# Shaping an antibody against a Mug135-like domain

The target is a Mug135-like C-terminal domain-containing protein from the fungus Gymnopus androsaceus JB14. The site combines helical segments, the loops beside them and the end of the chain.

Target sequence: MNDTINTTKNDLRTLIDTRFDRVEQQMKVFQNTLRGAGNVIQYDPILNNAGAPLPLPPITSSQDLIALENADVSTWYRYYFPEEPQVAVAIAVKKIQIARYIGCNSEVV

Starting antibody Fv: VH: EVQLQQSGAEVVRSGASVKLSCTASGFDFNNIEIHWVKQRPEKGLEWIGWILPDLKTKYVPKFQGKATMTADTSSNTAYLQLSSLTSEDTAVYYCNADEYDGSRRLTYWGQGTLVTVSA VL: DIVMTQSQKFMSTSVGDRVSITCKASQNVLKDFAWYQQKPGQSPKLMIYSASKRQTGVPDRFTGSGSGTDFTLTISNMQSEDLADYFCQQDRRGTVTFGAGTKLELK

Numbering runs sequentially along each chain. All structures and binding changes here are computed, not measured in the lab. Each mutant is compared with the best design so far, the template, and its substitutions are kept only if it becomes the new template.

At the start, the light chain meets target residues A67 to N70. Heavy CDR-H3 reaches across N70, S74 and the loop around A88, while the other heavy loops cover A90 to I96, plus E107 and V109.

## Around target N70

Our model estimates that heavy L52->I, K56->A and Y100->W together diminish binding. In the template, L52 rests against target V93, K56 forms a salt bridge with target E107, and Y100 hydrogen-bonds to target N70. The mutant has no reliable pose, so the cause stays open.

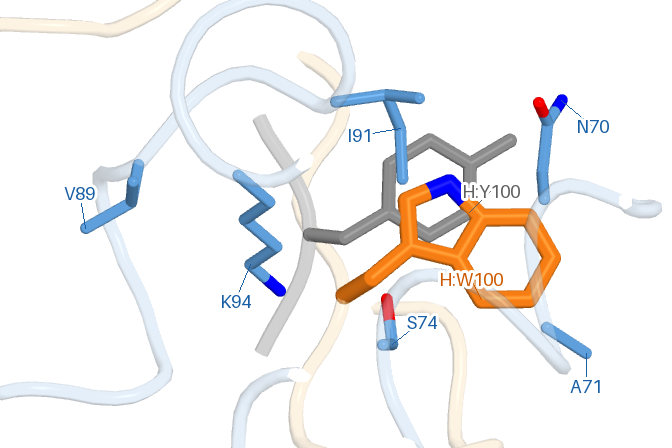
Heavy Y100->W near target N70, I91 and K94, with the old side chain gray, the new one orange and target residues blue. In every panel, a dashed line is a polar contact in that particular model; the discussion ignores those that don't recur across predictions.

Introduced alone, light D91->I compromises predicted affinity. The aspartate hydrogen-bonds to target N70 through both side chain and backbone. Isoleucine has no polar side chain to offer, which may be why the model cannot place this mutant with confidence.

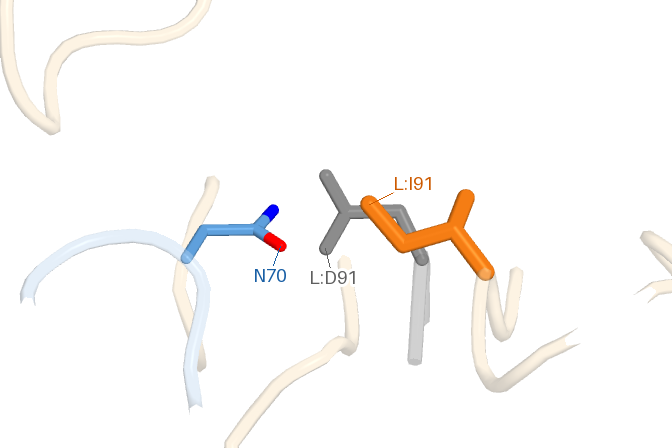
Light D91->I beside target N70.

Heavy N31->L, Y100->W and S103->D make for a better predicted binder, and the new template. W100 gives up tyrosine's hydrogen bond to target N70, but still lies against N70 and I91 and adds a backbone hydrogen bond to target V89. L31 keeps its backbone bond to target A90, and D103 only grazes target A71, S74 and R78. Credit cannot be divided, but tryptophan is evidently acceptable in this company.

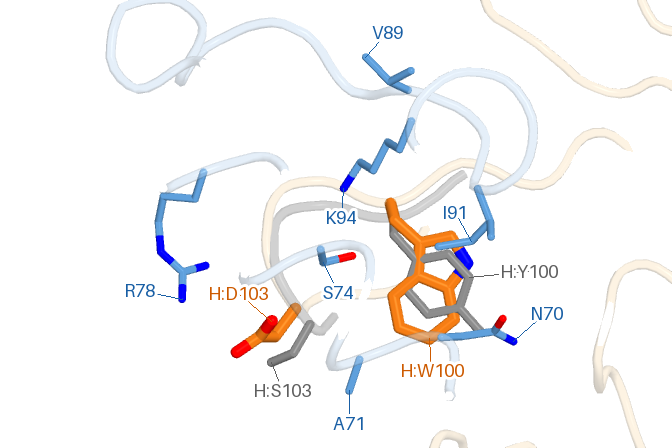
Heavy Y100->W and S103->D among target N70, S74, R78, V89 and I91.

## The edge at target E69 and the A88 loop

The model estimates that light L30->G boosts binding, so it joins the template. Leucine presses against target E69, whereas glycine hardly reaches it. Removing a greasy side chain from beside a carboxylate may relieve an awkward contact, or glycine may let the loop relax.

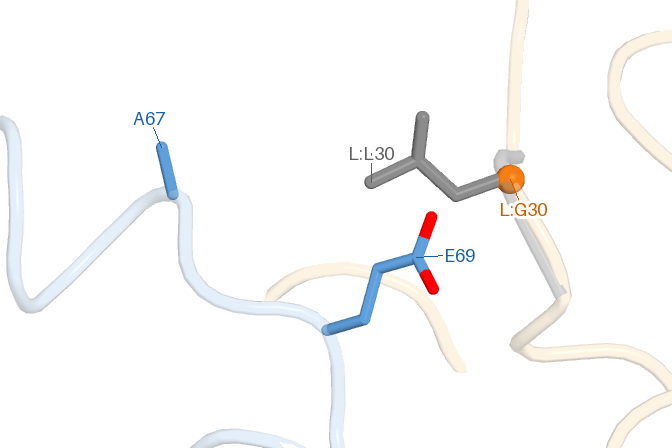
Light L30->G near target A67 and E69.

With heavy E99->I, heavy L106->V and light G30->N, predicted affinity is severely compromised. In the template, E99 lies against target A88 and V89, and L106 brushes A88. The mutant puts beta-branched side chains beside this loop and restores bulk near target E69. Either could hurt, but no dependable pose emerges to tell us.

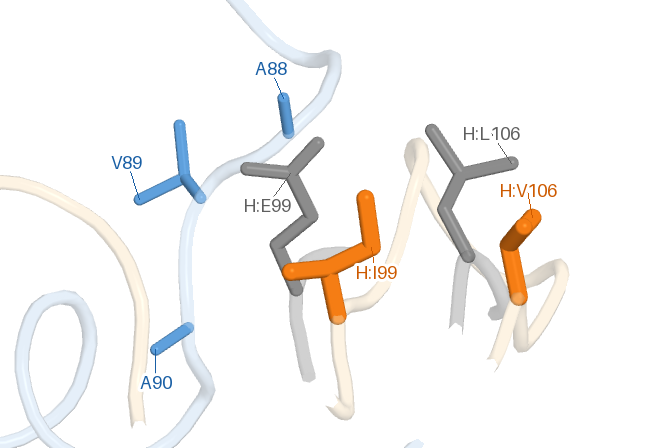
Heavy E99->I and L106->V beside target A88, V89 and A90.

Light R93->E makes for an essentially unchanged binder in the model, and the template stands. Arginine touches target A67, and glutamate touches both I66 and A67. These neighbors are nonpolar, which may explain why reversing the charge matters so little.

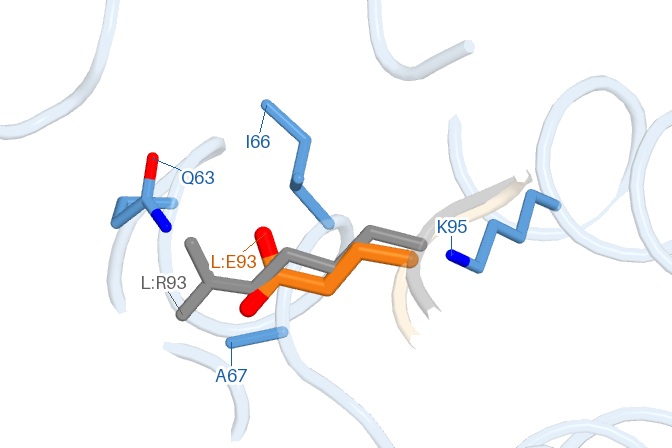
Light R93->E near target I66 and A67.

Heavy E99->F and D101->V are estimated to boost binding, and both enter the template. Each new side chain sits against target A88, and V101 also reaches target Q86. Backbone hydrogen bonds from heavy W100 to target K94 and from heavy G102 to target S74 disappear. The likely compensation is that two carboxylates give way to nonpolar groups beside a largely nonpolar loop.

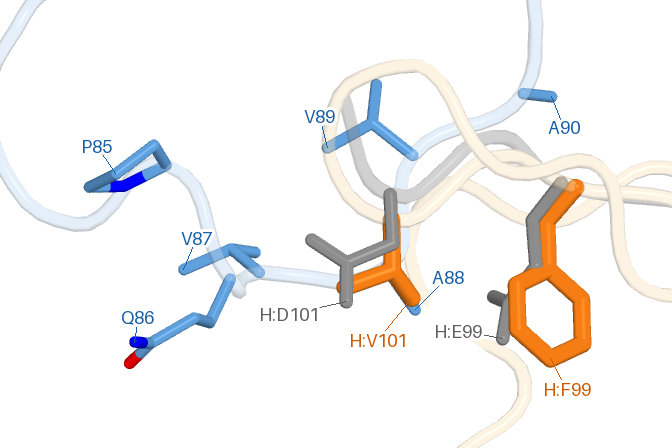
Heavy E99->F and D101->V along the target loop from P85 to A90.

Heavy I32->W with light G30->N gives a sharply lower predicted affinity. I32 nestles against target A88, but tryptophan loses that contact and only skims target A90, perhaps because it is too large for the spot. Light N30 also renews the contact with target E69 that glycine had eased.

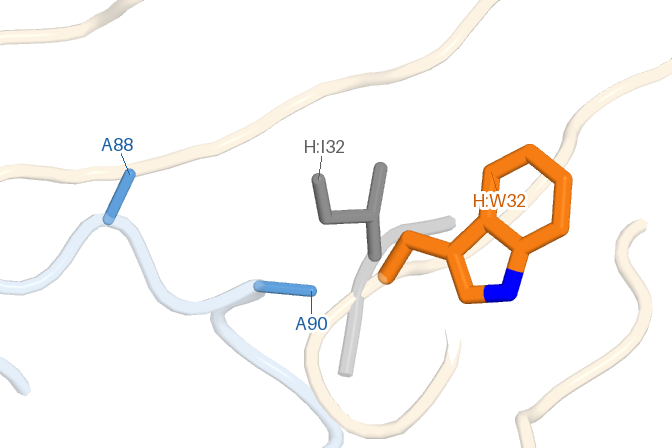
Heavy I32->W near target A88 and A90.

## The CDR1 loops

Heavy L31->F, heavy V101->W and light D32->G make for a much worse predicted binder. In the template, L31 touches target V93, V101 meets target Q86 and A88, and light D32 hydrogen-bonds to the backbone of target N70. The mutant has no trustworthy pose. Crowding by the aromatic rings and loss of the aspartate are both plausible causes.

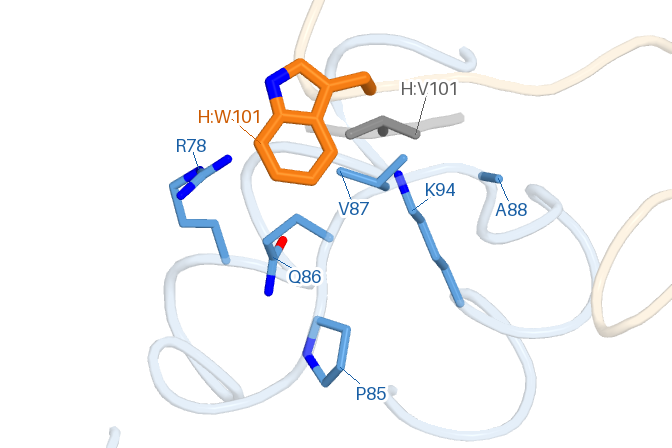
Heavy V101->W near target Q86, V87 and A88.

Our model estimates that heavy L31->E, heavy E33->Y and light D32->K greatly diminish binding. Light D32 sits near the like charge of target E69, so lysine might seem a natural partner. But it replaces the group that bonds to target N70, while Y33 replaces one that bonds to the backbone of target A92. With no convincing pose, these losses remain only suspects.

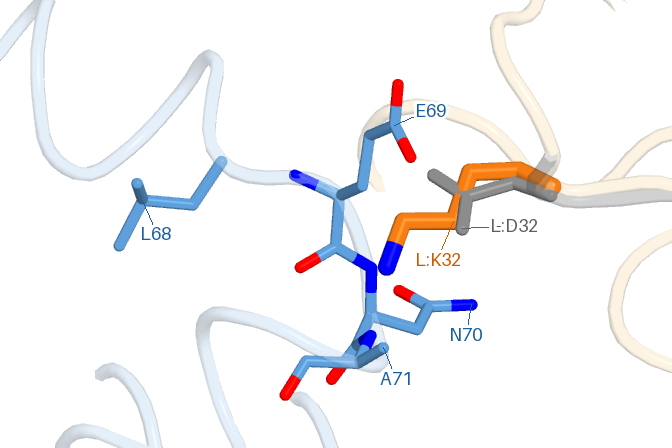
Light D32->K, laid onto the template's pose, near target E69 and N70.

## CDR-H2 and its neighbors

Heavy N30->G, L52->F and F99->M give a predicted affinity that is badly compromised. G30 comes just within reach of target V93, F52 touches target I96 as well as V93, and M99 stays on target A88. Heavy W50, however, loses contact with target A92. The larger ring at 52 may displace it, though the contacts do not clearly explain so large a drop.

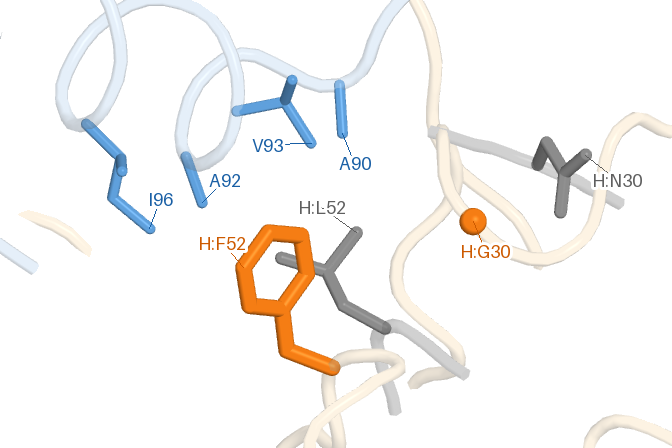
Heavy L52->F and N30->G near target A92, V93 and I96.

Heavy K56->R, heavy K58->Q and light G30->A make for a worse binder in the model. R56 still touches target V109 but lacks the salt bridge to E107, and Q58 loses lysine's faint contact with V109. Light A30 leans on target E69, as leucine and asparagine did. Any of these could contribute.

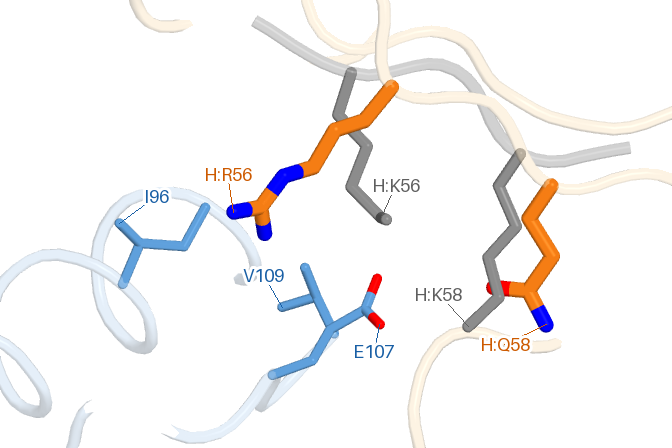
Heavy K56->R and K58->Q near target E107 and V109.

## Target R78 and the rim of the site

Heavy L52->V, heavy D103->Y and light R93->E are estimated to boost binding, and become the template. D103, which by now forms a salt bridge with target R78, gives way to a tyrosine that lies along target A71, S74, T75 and R78 and hydrogen-bonds to the last two. V52 keeps the contact with target V93, and E93 again meets target I66 and A67. Tyrosine's broad fit to the helix is the likeliest source of the gain, though it is not tested alone.

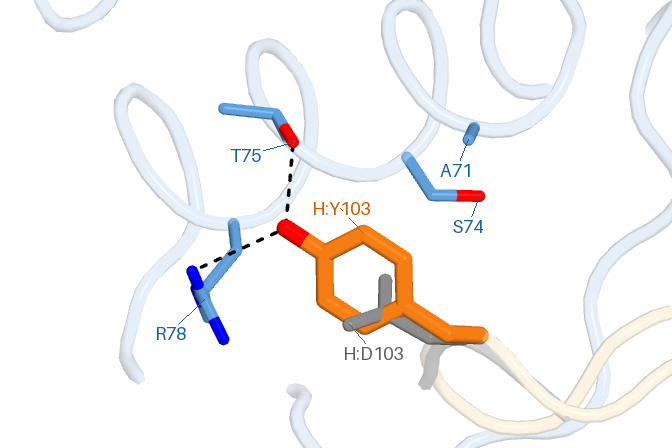
Heavy D103->Y against target A71, S74, T75 and R78.

Introduced alone, heavy R105->Q cuts predicted affinity steeply. Neither residue makes a steady contact with the target, yet heavy Y103 loses both its packing and its hydrogen bond with target R78. R105 may therefore help hold CDR-H3 in shape.

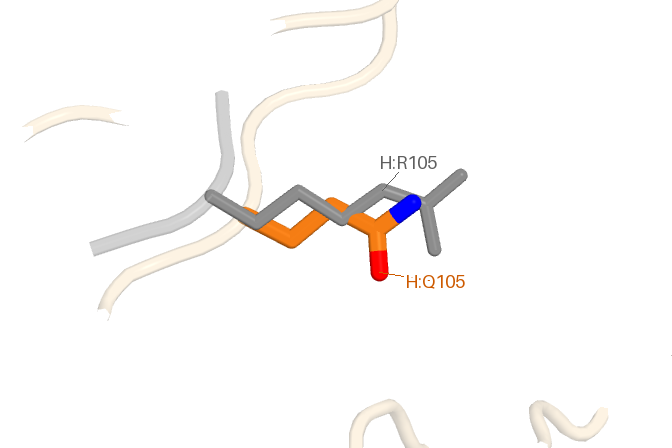
Heavy R105->Q, with no target residue close enough to draw.

Heavy K56->A makes for a binder predicted to be about the same, and is not kept. The salt bridge to target E107 vanishes, and alanine only brushes target I96 and V109. That bridge seems to add little here, so its loss is a weak explanation for the earlier declines in mutants changed at 56.

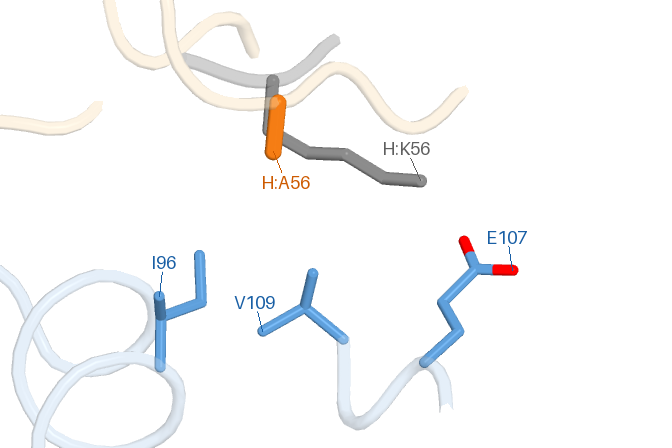
Heavy K56->A near target I96, E107 and V109.

## What the target asks for

The best design carries heavy N31->L, L52->V, E99->F, Y100->W, D101->V and S103->Y, plus light L30->G and R93->E. It has a confidently modelled interface and is predicted to bind far better than the start.

Final sequence: VH: EVQLQQSGAEVVRSGASVKLSCTASGFDFNLIEIHWVKQRPEKGLEWIGWIVPDLKTKYVPKFQGKATMTADTSSNTAYLQLSSLTSEDTAVYYCNADFWVGYRRLTYWGQGTLVTVSA VL: DIVMTQSQKFMSTSVGDRVSITCKASQNVGKDFAWYQQKPGQSPKLMIYSASKRQTGVPDRFTGSGSGTDFTLTISNMQSEDLADYFCQQDREGTVTFGAGTKLELK

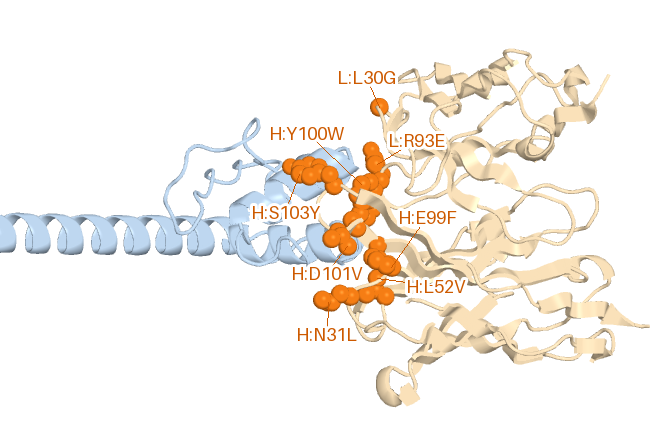
The final complex, with the target pale blue, the binder pale orange and side chains that differ from the start as orange spheres.

The predictions favor a largely nonpolar, aromatic CDR-H3: heavy F99 and V101 on the target's A88 loop, W100 against target N70 and I91, and Y103 along the helix from A71 to R78. Heavy R105 is worth keeping behind them, despite making no steady contact itself.

Target N70 appears to want hydrogen-bonding partners, supplied by light D91 and D32, while glycine is favored at light 30 beside target E69. On the other side, the model keeps heavy E33 bonded to the backbone of target A92, with a compact V52 against target V93. Light 93 accepts either charge, and heavy 56 tolerates alanine.

The clearest things to avoid are isoleucine at light 91, glutamine at heavy 105 and leucine at light 30. Large rings at heavy 31, 32, 33, 52 and 101 also appear only in much poorer predicted binders, though always alongside other substitutions.